# A minibinder against DinB, side chain by side chain

The binder covers a mixed surface on the damage-inducible protein DinB from Terriglobia. Two strands and the loop between them present hydrophobic side chains, while the neighbouring helices add aromatic rings and a polar, histidine-rich patch.

Target sequence: MNPAEAKGIANMWIEGIEREYETTKKVVAAIPESQLDFKLGDKGRTMRELAWHLVASEAWFADGIIKGDFSHAEAAAPAGGVSAMTAFYNNELPGKIAKVKQLSGDDLSKIINFFGVMQVPNVMLLGFWNNHSIHHRGQLSTYLRAVNAHVPSIYGGSADEPFQMPAGA

Starting binder, 85 residues: SPSRSARKDALAERLKSALEELKSSDDPDSEDNRFMAQILERMLRKLDDGDDADEDFVDFMLDDFGLSAFISQFLQWLRFRRHHH

A model of the two together, with the target as the first chain:
């Protein structure tokens, strides 16, 4: 993959990541504090663990893509509940996204030895980031439904926030 | 720490169980299943020699999302590269 191709592909994924960031903020903020210990099944993550994995994994992907190296650990879960996780996401992700947007085609076309498991272009990890976040946000929305919380609109609406066709669209 | 050692052992058992499921599947020699088996074997080797970051990576890959979606996206990238060579 040449640098110009890598930059073009990255611009597509970054646009998606920026759009998904706004939706993920809403879904995490919708978690009722009283439900943070809720589990869907005996072996599932708690609501707290799922929400933290979702937001912390995004920082983990971003830092790895910026560095071209994934030898770092995920950030430790903060003390506190929904407000602490929301604060982390709001305070950390925009700056990391901005740094990702500044990466050159050479940075993005770099082949990453992803944990010694596979060789992938750095730009491909933007796709893994976005897909991973969408997946776990879907799980989190299911958790919200299970506890009868409000489920924010994600793409084409939700039962609580039905899709409305934009005027003049 | 003892919890850290227990985590490594649990992840290794999950990887071995996944490999055994692939061996007993209806089509163990399919391109996807062979690639998945290679990834699982490499993850086992990395886990044996690795640190906390490698354990986090293995846990991520064994997540409900990780392995199947990762393979699908990687195969999609290989197909894209062939058509735009």
């Amino acid at each position: 993959m040449n640098p110009a191709e890598a930059k073009g592909i990255a611009n597509m994924w970054i646009e998606g990541i920026e759009r998904e960031y706004e939706t993920t903020k809403k879904v995490v903020a919708a978690i009722p504090e009283s439900q943070l210990d809720f589990k869907l099944g005996d072996k599932g993550r708690t609501m707290r663990e799922l929400a933290w994995h979702l937001v912390a994994s995004e920082a983990w992907f971003a830092d790895g893509i910026i560095k071209g190296d994934f030898s770092h650990a995920e950030a430790a879960a903060p003390a506190g509940g929904v407000s602490a996780m929301t604060a982390f996401y709001n305070n950390e992700l925009p700056g990391k996204i901005a740094k990702v947007k500044q990466l050159s085609g050479d940075d993005l076309s770099k082949i990453i030895n992803f944990f010694g498991v596979m060789q992938v272009p750095n730009v491909m990890l933007l796709g893994f980031w976005n897909n991973h976040s969408i997946h776990h946000r879907g799980q989190l929305s299911t958790y919200l439904r299970a506890v009868n919380a409000h489920v924010p609109s994600i793409y084409g609406g939700s039962a609580d926030e039905p899709f409305q066709m934009p005027a003049g669209a | 720490s003892p919890s850290r050692s227990a985590r490594k052992d649990a992840l290794a058992e999950r990887l071995k169980s996944a490999l055994e499921e692939l061996k007993s599947s209806d089509d163990p020699d399919s391109e996807d299943n062979r690639f998945m088996a290679q990834i699982l074997e490499r993850m086992l080797r990395k886990l044996d020699d690795g640190d906390d970051a490698d354990e986090d990576f293995v846990d991520f890959m064994l997540d409900d999302f990780g392995l199947s979606a990762f393979i699908s996206q990687f195969l999609q990238w290989l197909r894209f590269r062939r058509h735009h060579h």

At the outset, binder helix 2 lies against target F115, V117 and M118, and helix 3 reaches from that region to target F61 and H132. The following loop faces the histidines, and helix 4 covers target residues between F114 and N131.

All structures and binding changes here are computed for each variant, not measured. Each mutation is made on the incumbent, meaning the best design so far.

## Helix 3 and the histidine patch

For D52→P, the predicted affinity reads flat. This position in binder helix 3 makes no lasting contact with the target as either aspartate or proline, which may be why such different chemistry goes unnoticed. The starting design remains the incumbent.

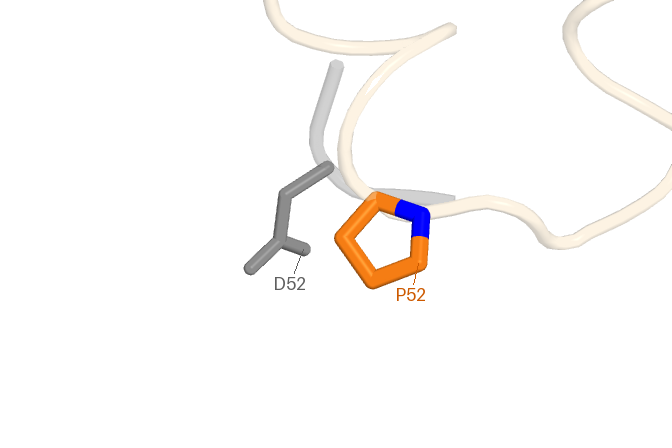
D52→P, with the old binder overlaid on the new pose and no target residue near enough to draw; close-ups show the old side chain in gray, the new one in orange and target residues in blue. Here and below, any dashes link polar atoms that lie close in one sampled model; the text follows the consensus of the predictions, so the two can differ.

Next is D63→E, with essentially no predicted change from the incumbent. In the binder loop, D63 forms a salt bridge with target R45 and a hydrogen bond to H136. The longer glutamate gives up the salt bridge but hydrogen-bonds to target H53, H132 and H136, while binder F60 loses contact with target F61. A carboxylate seems able to settle here in more than one way. D63 stays.

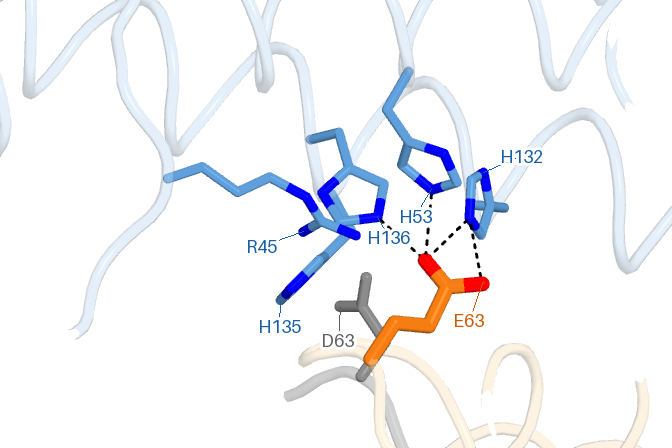
D63→E among target R45, H53, H132, H135 and H136.

## The loop and the start of helix 4

The F70→R variant loses predicted affinity and is dropped. From binder helix 4, F70 nestles against target F114, M118 and F128, whereas the arginine variant cannot be placed reliably. The likely problem is a charged group among nonpolar neighbours that cannot compensate for stripping away its water.

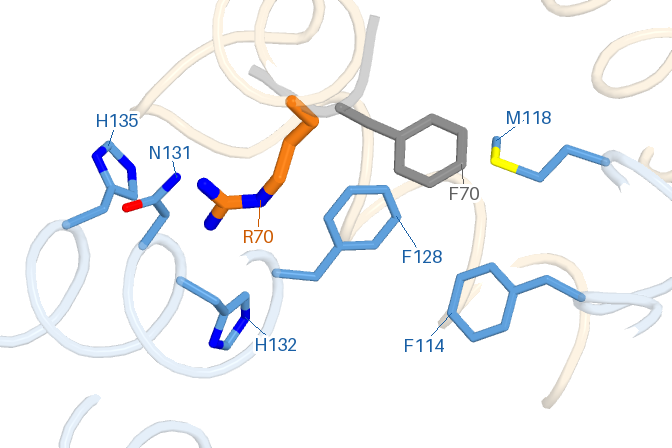
F70→R with target F114, M118, F128, N131, H132 and H135.

F65→S is expected to make the binder less potent at binding than the incumbent. This loop phenylalanine rests against target N131, H132 and H135, and with serine the binding geometry becomes uncertain. A small hydroxyl group presumably cannot replace the broad face that a ring offers the histidines, so F65 is retained.

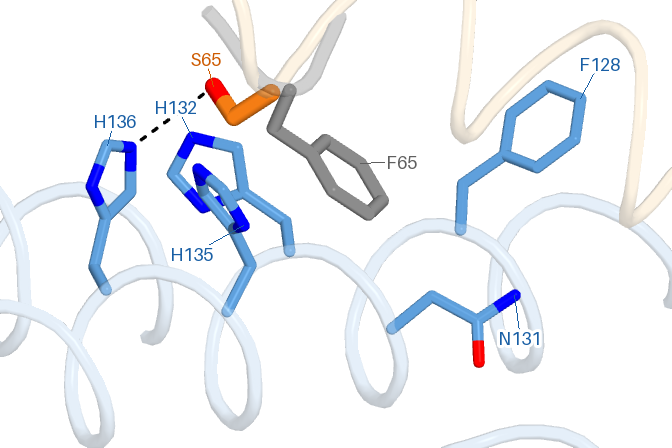
F65→S beside target F128, N131, H132, H135 and H136.

Under D64→S, predicted affinity goes down. Binder D64, also in the loop, only grazes target H135 and Q139, yet the serine variant has no dependable placement. Such light contacts hardly explain the loss, though the aspartate may contribute charge or help shape the loop. D64 stays.

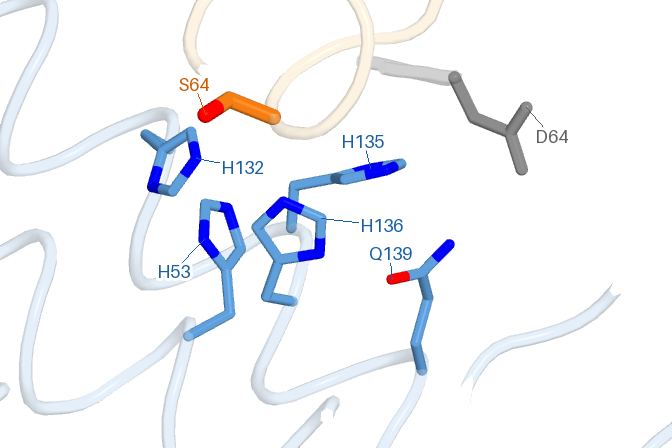
D64→S, with the variant overlaid on the earlier design's pose, near target H53, H132, H135, H136 and Q139.

Built from the same incumbent, the D63→Q variant is predicted to be the weaker binder and is set aside. Aspartate engages target R45 and H136, but where glutamine would sit is unclear. Glutamine is about the size of the tolerated glutamate and lacks its charge, which suggests that negative charge matters more here than exact length.

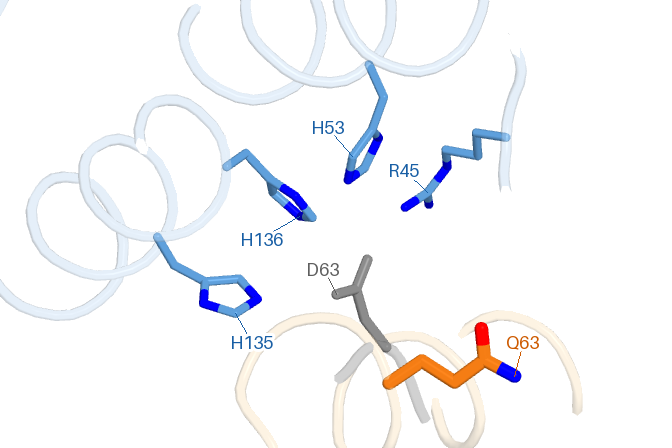
D63→Q with target R45, H53, H135 and H136.

## The target's strands and neighbouring aromatics

For I39→M, the predicted affinity reads higher, and this variant becomes the incumbent. In binder helix 2, isoleucine touches target V117 and M118, while methionine touches only M118. Elsewhere, binder F60 picks up target F128, and binder H84 gains a hydrogen bond to target E5. The flexible, unbranched side chain may let the whole binder seat itself better.

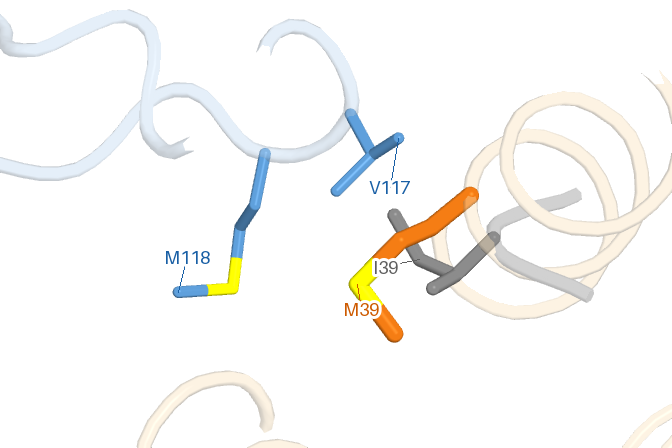
I39→M, with the old binder overlaid on the new pose, beside target V117 and M118.

Next is G66→M, a predicted regression from the incumbent. At the start of binder helix 4, glycine just brushes target F128, while methionine presses against F61, F128 and H132. Binder D63 gains a hydrogen bond to target H132, and the one from binder H84 to target E5 disappears. The added packing does not explain the decline; perhaps this junction needs glycine's small size or backbone freedom. G66 is kept.

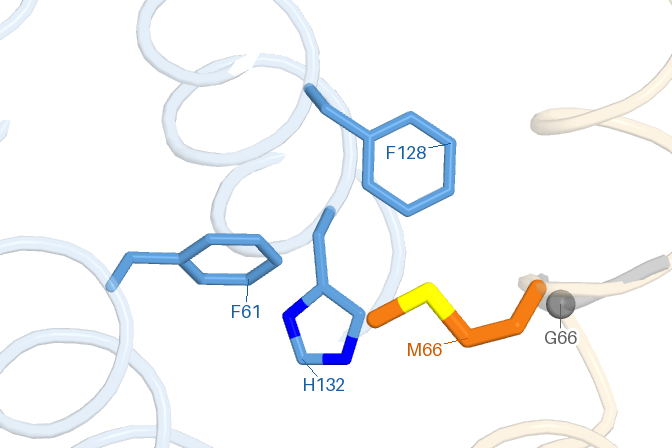
G66→M with target F61, F128 and H132.

The D56→F variant gains predicted affinity, and the mutation is carried forward with M39. Aspartate in binder helix 3 scarcely reaches target F115, whereas phenylalanine lies against W60, E74 and F115. Binder M61 also meets target F115, although binder D63 loses a hydrogen bond to target H53. The ring plausibly suits its aromatic neighbours, and removing a negative charge near target E74 may help too.

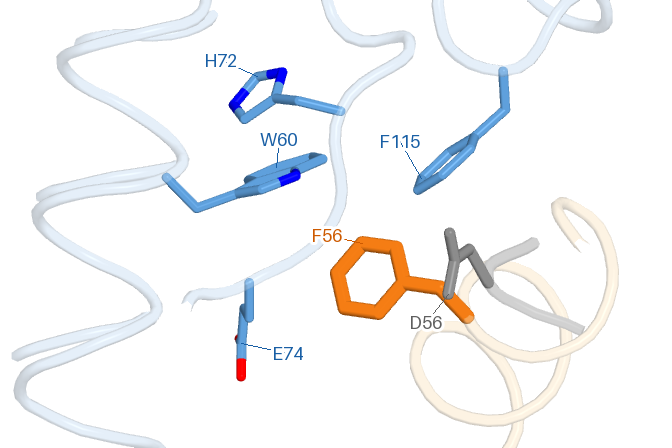
D56→F among target W60, H72, E74 and F115.

A53→N is expected to leave the binder about as potent as the incumbent. Neither side chain at this helix 3 position holds a contact with the target. A hydrogen bond from binder K46 to the backbone of target F115 is lost at no apparent cost, and the mutation is not adopted.

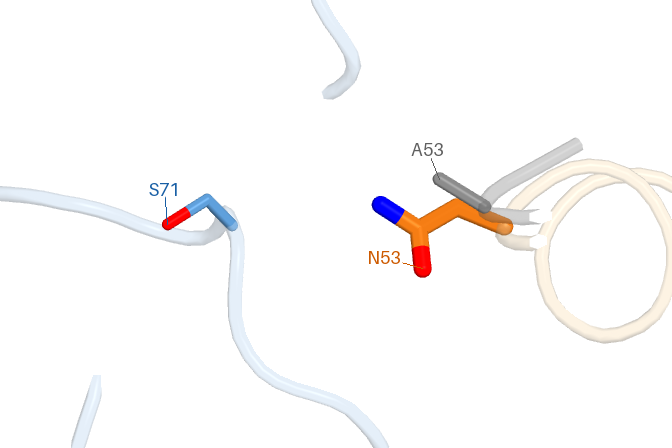
A53→N with target S71.

Under Q73→L, predicted affinity goes up sharply, and L73 joins M39 and F56 in the incumbent. Just before this mutation, the glutamine in binder helix 4 leans only on target F128. Leucine fits among F114, M118, M124 and F128, a nonpolar group that probably accommodates a hydrocarbon much better than an amide.

The surroundings shift as well. Binder R42 gains a hydrogen bond to the backbone of target V117, binder K46 meets the same valine, and binder A69 reaches target F128. Meanwhile, binder F60 lets go of target W60 and F114, and binder F70 leaves target F128.

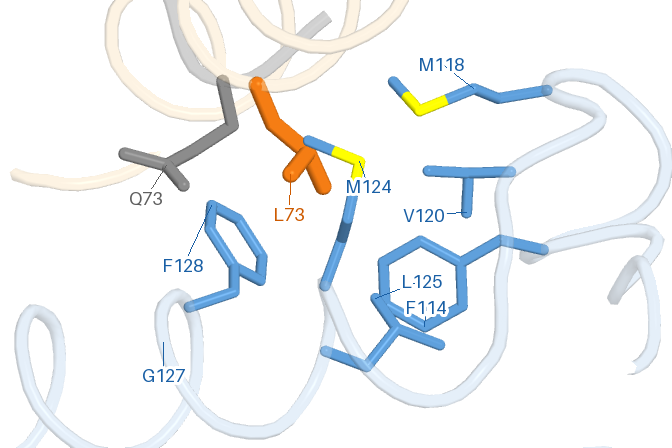
Q73→L with target F114, M118, V120, M124, L125, G127 and F128.

## The N-terminus, the loop and its flanking helices

Built from that incumbent, the S1→M variant is predicted to be a far weaker binder and is discarded. The binder's first residue has no stable target contact in either form. Binder K46 loses target V117 and binder L73 loses target F114, while binder F70 regains target F128. These indirect shifts do not readily explain so large a drop.

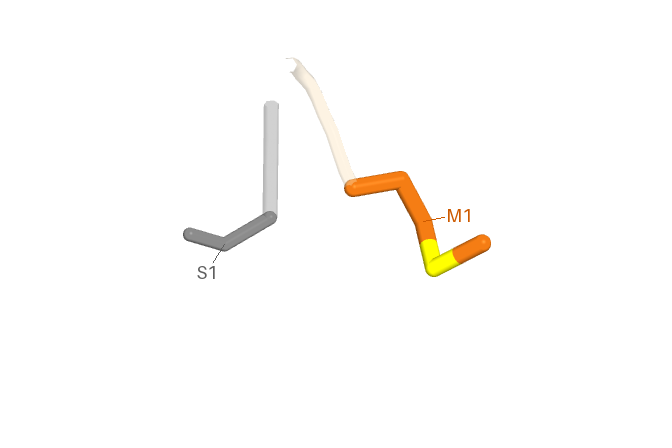
S1→M, with no target residue near enough to draw.

For F65→P, the predicted affinity reads far lower. In the incumbent, this loop ring contacts target F128, N131, H132 and H135, and no trustworthy arrangement emerges with proline. As with serine, losing the aromatic surface is a likely cause, and proline may also distort the loop backbone. F65 stays.

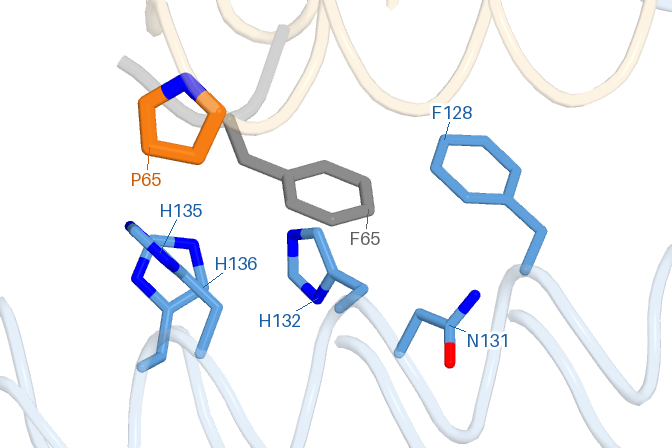
F65→P beside target F128, N131, H132, H135 and H136.

Next is D52→P on the current incumbent, again with no appreciable predicted change. Neither residue at this helix 3 position engages the target consistently, so the tolerance holds in both backgrounds. The aspartate is kept.

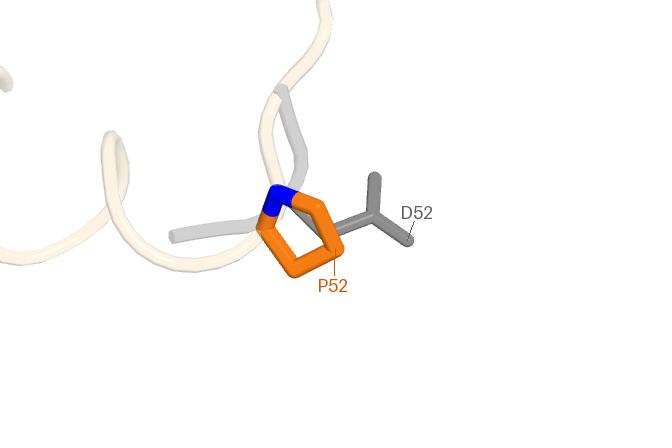
D52→P, with no target residue within drawing range.

The F74→G variant roughly keeps its predicted affinity. In binder helix 4, F74 rests on target M118, which glycine only skims. Binder W77 also loses a hydrogen bond to the backbone of target Q119. The ring may be dispensable because binder M39 and L73 also cover target M118. The incumbent is unchanged.

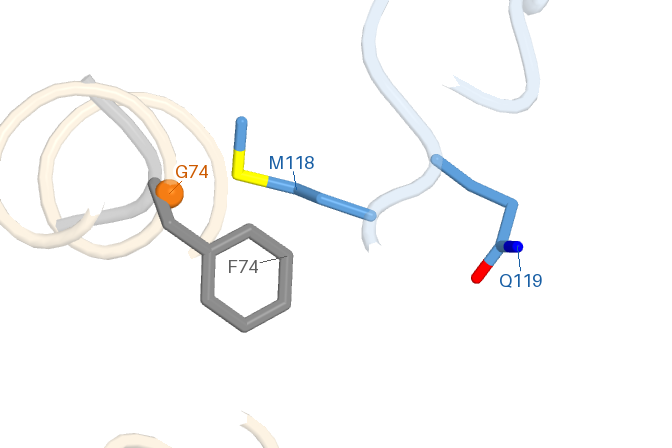
F74→G with target M118 and Q119.

L62→I is expected to make the binder less potent at binding, and is not carried forward. Neither isomer at this helix 3 position stays in touch with the target. Binder M61 loses target F115 and binder W77 loses target M1, while binder S1 and P2 meet target K43 and binder F57 meets target V117. Branching close to the backbone could disturb the helix, but the contacts leave the cause open.

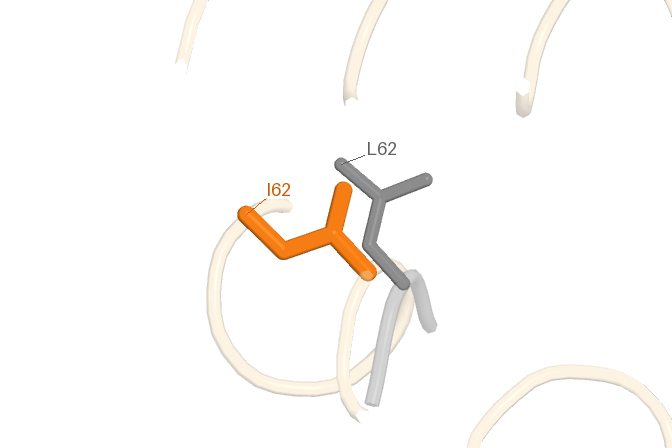
L62→I, with no target residue close enough to show.

## The interface as a whole

The best design overall carries I39→M, D56→F and Q73→L. It is predicted to bind far better than the starting design, and its interface is modelled with confidence.

Final sequence: SPSRSARKDALAERLKSALEELKSSDDPDSEDNRFMAQMLERMLRKLDDGDDADEFFVDFMLDDFGLSAFISLFLQWLRFRRHHH

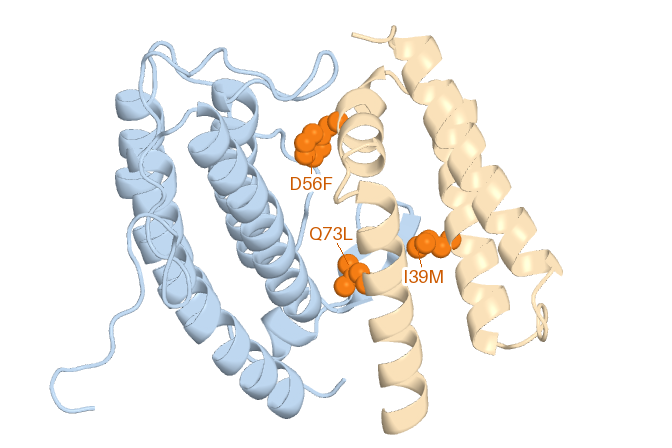
The whole final complex, with the target in pale blue, the binder in pale orange and the side chains changed by I39→M, D56→F and Q73→L as orange spheres.

Against DinB, the predictions favor hydrophobic side chains over the strands and nearby aromatics. Leucine at binder position 73, among target F114, M118, M124 and F128, gives the largest predicted gain. Binder position 56 favors phenylalanine against target W60 and F115, and position 39 favors methionine against target M118. Binder F70 belongs to the same nonpolar layer. Binder R42, K46, F60 and W77 extend the modelled interface, although no variant tests them directly.

At the histidine patch, the predictions favor a binder loop with an acidic residue at 63, aspartate over serine at 64 and phenylalanine at 65, followed by glycine over methionine at 66.

They disfavor arginine at binder position 70, a neutral amide at 63 and removal of the ring at 65. Positions 52, 53 and 74 tolerate the substitutions tried, without benefit. Positions outside the contact surface still call for caution, since both S1→M and L62→I lower predicted affinity.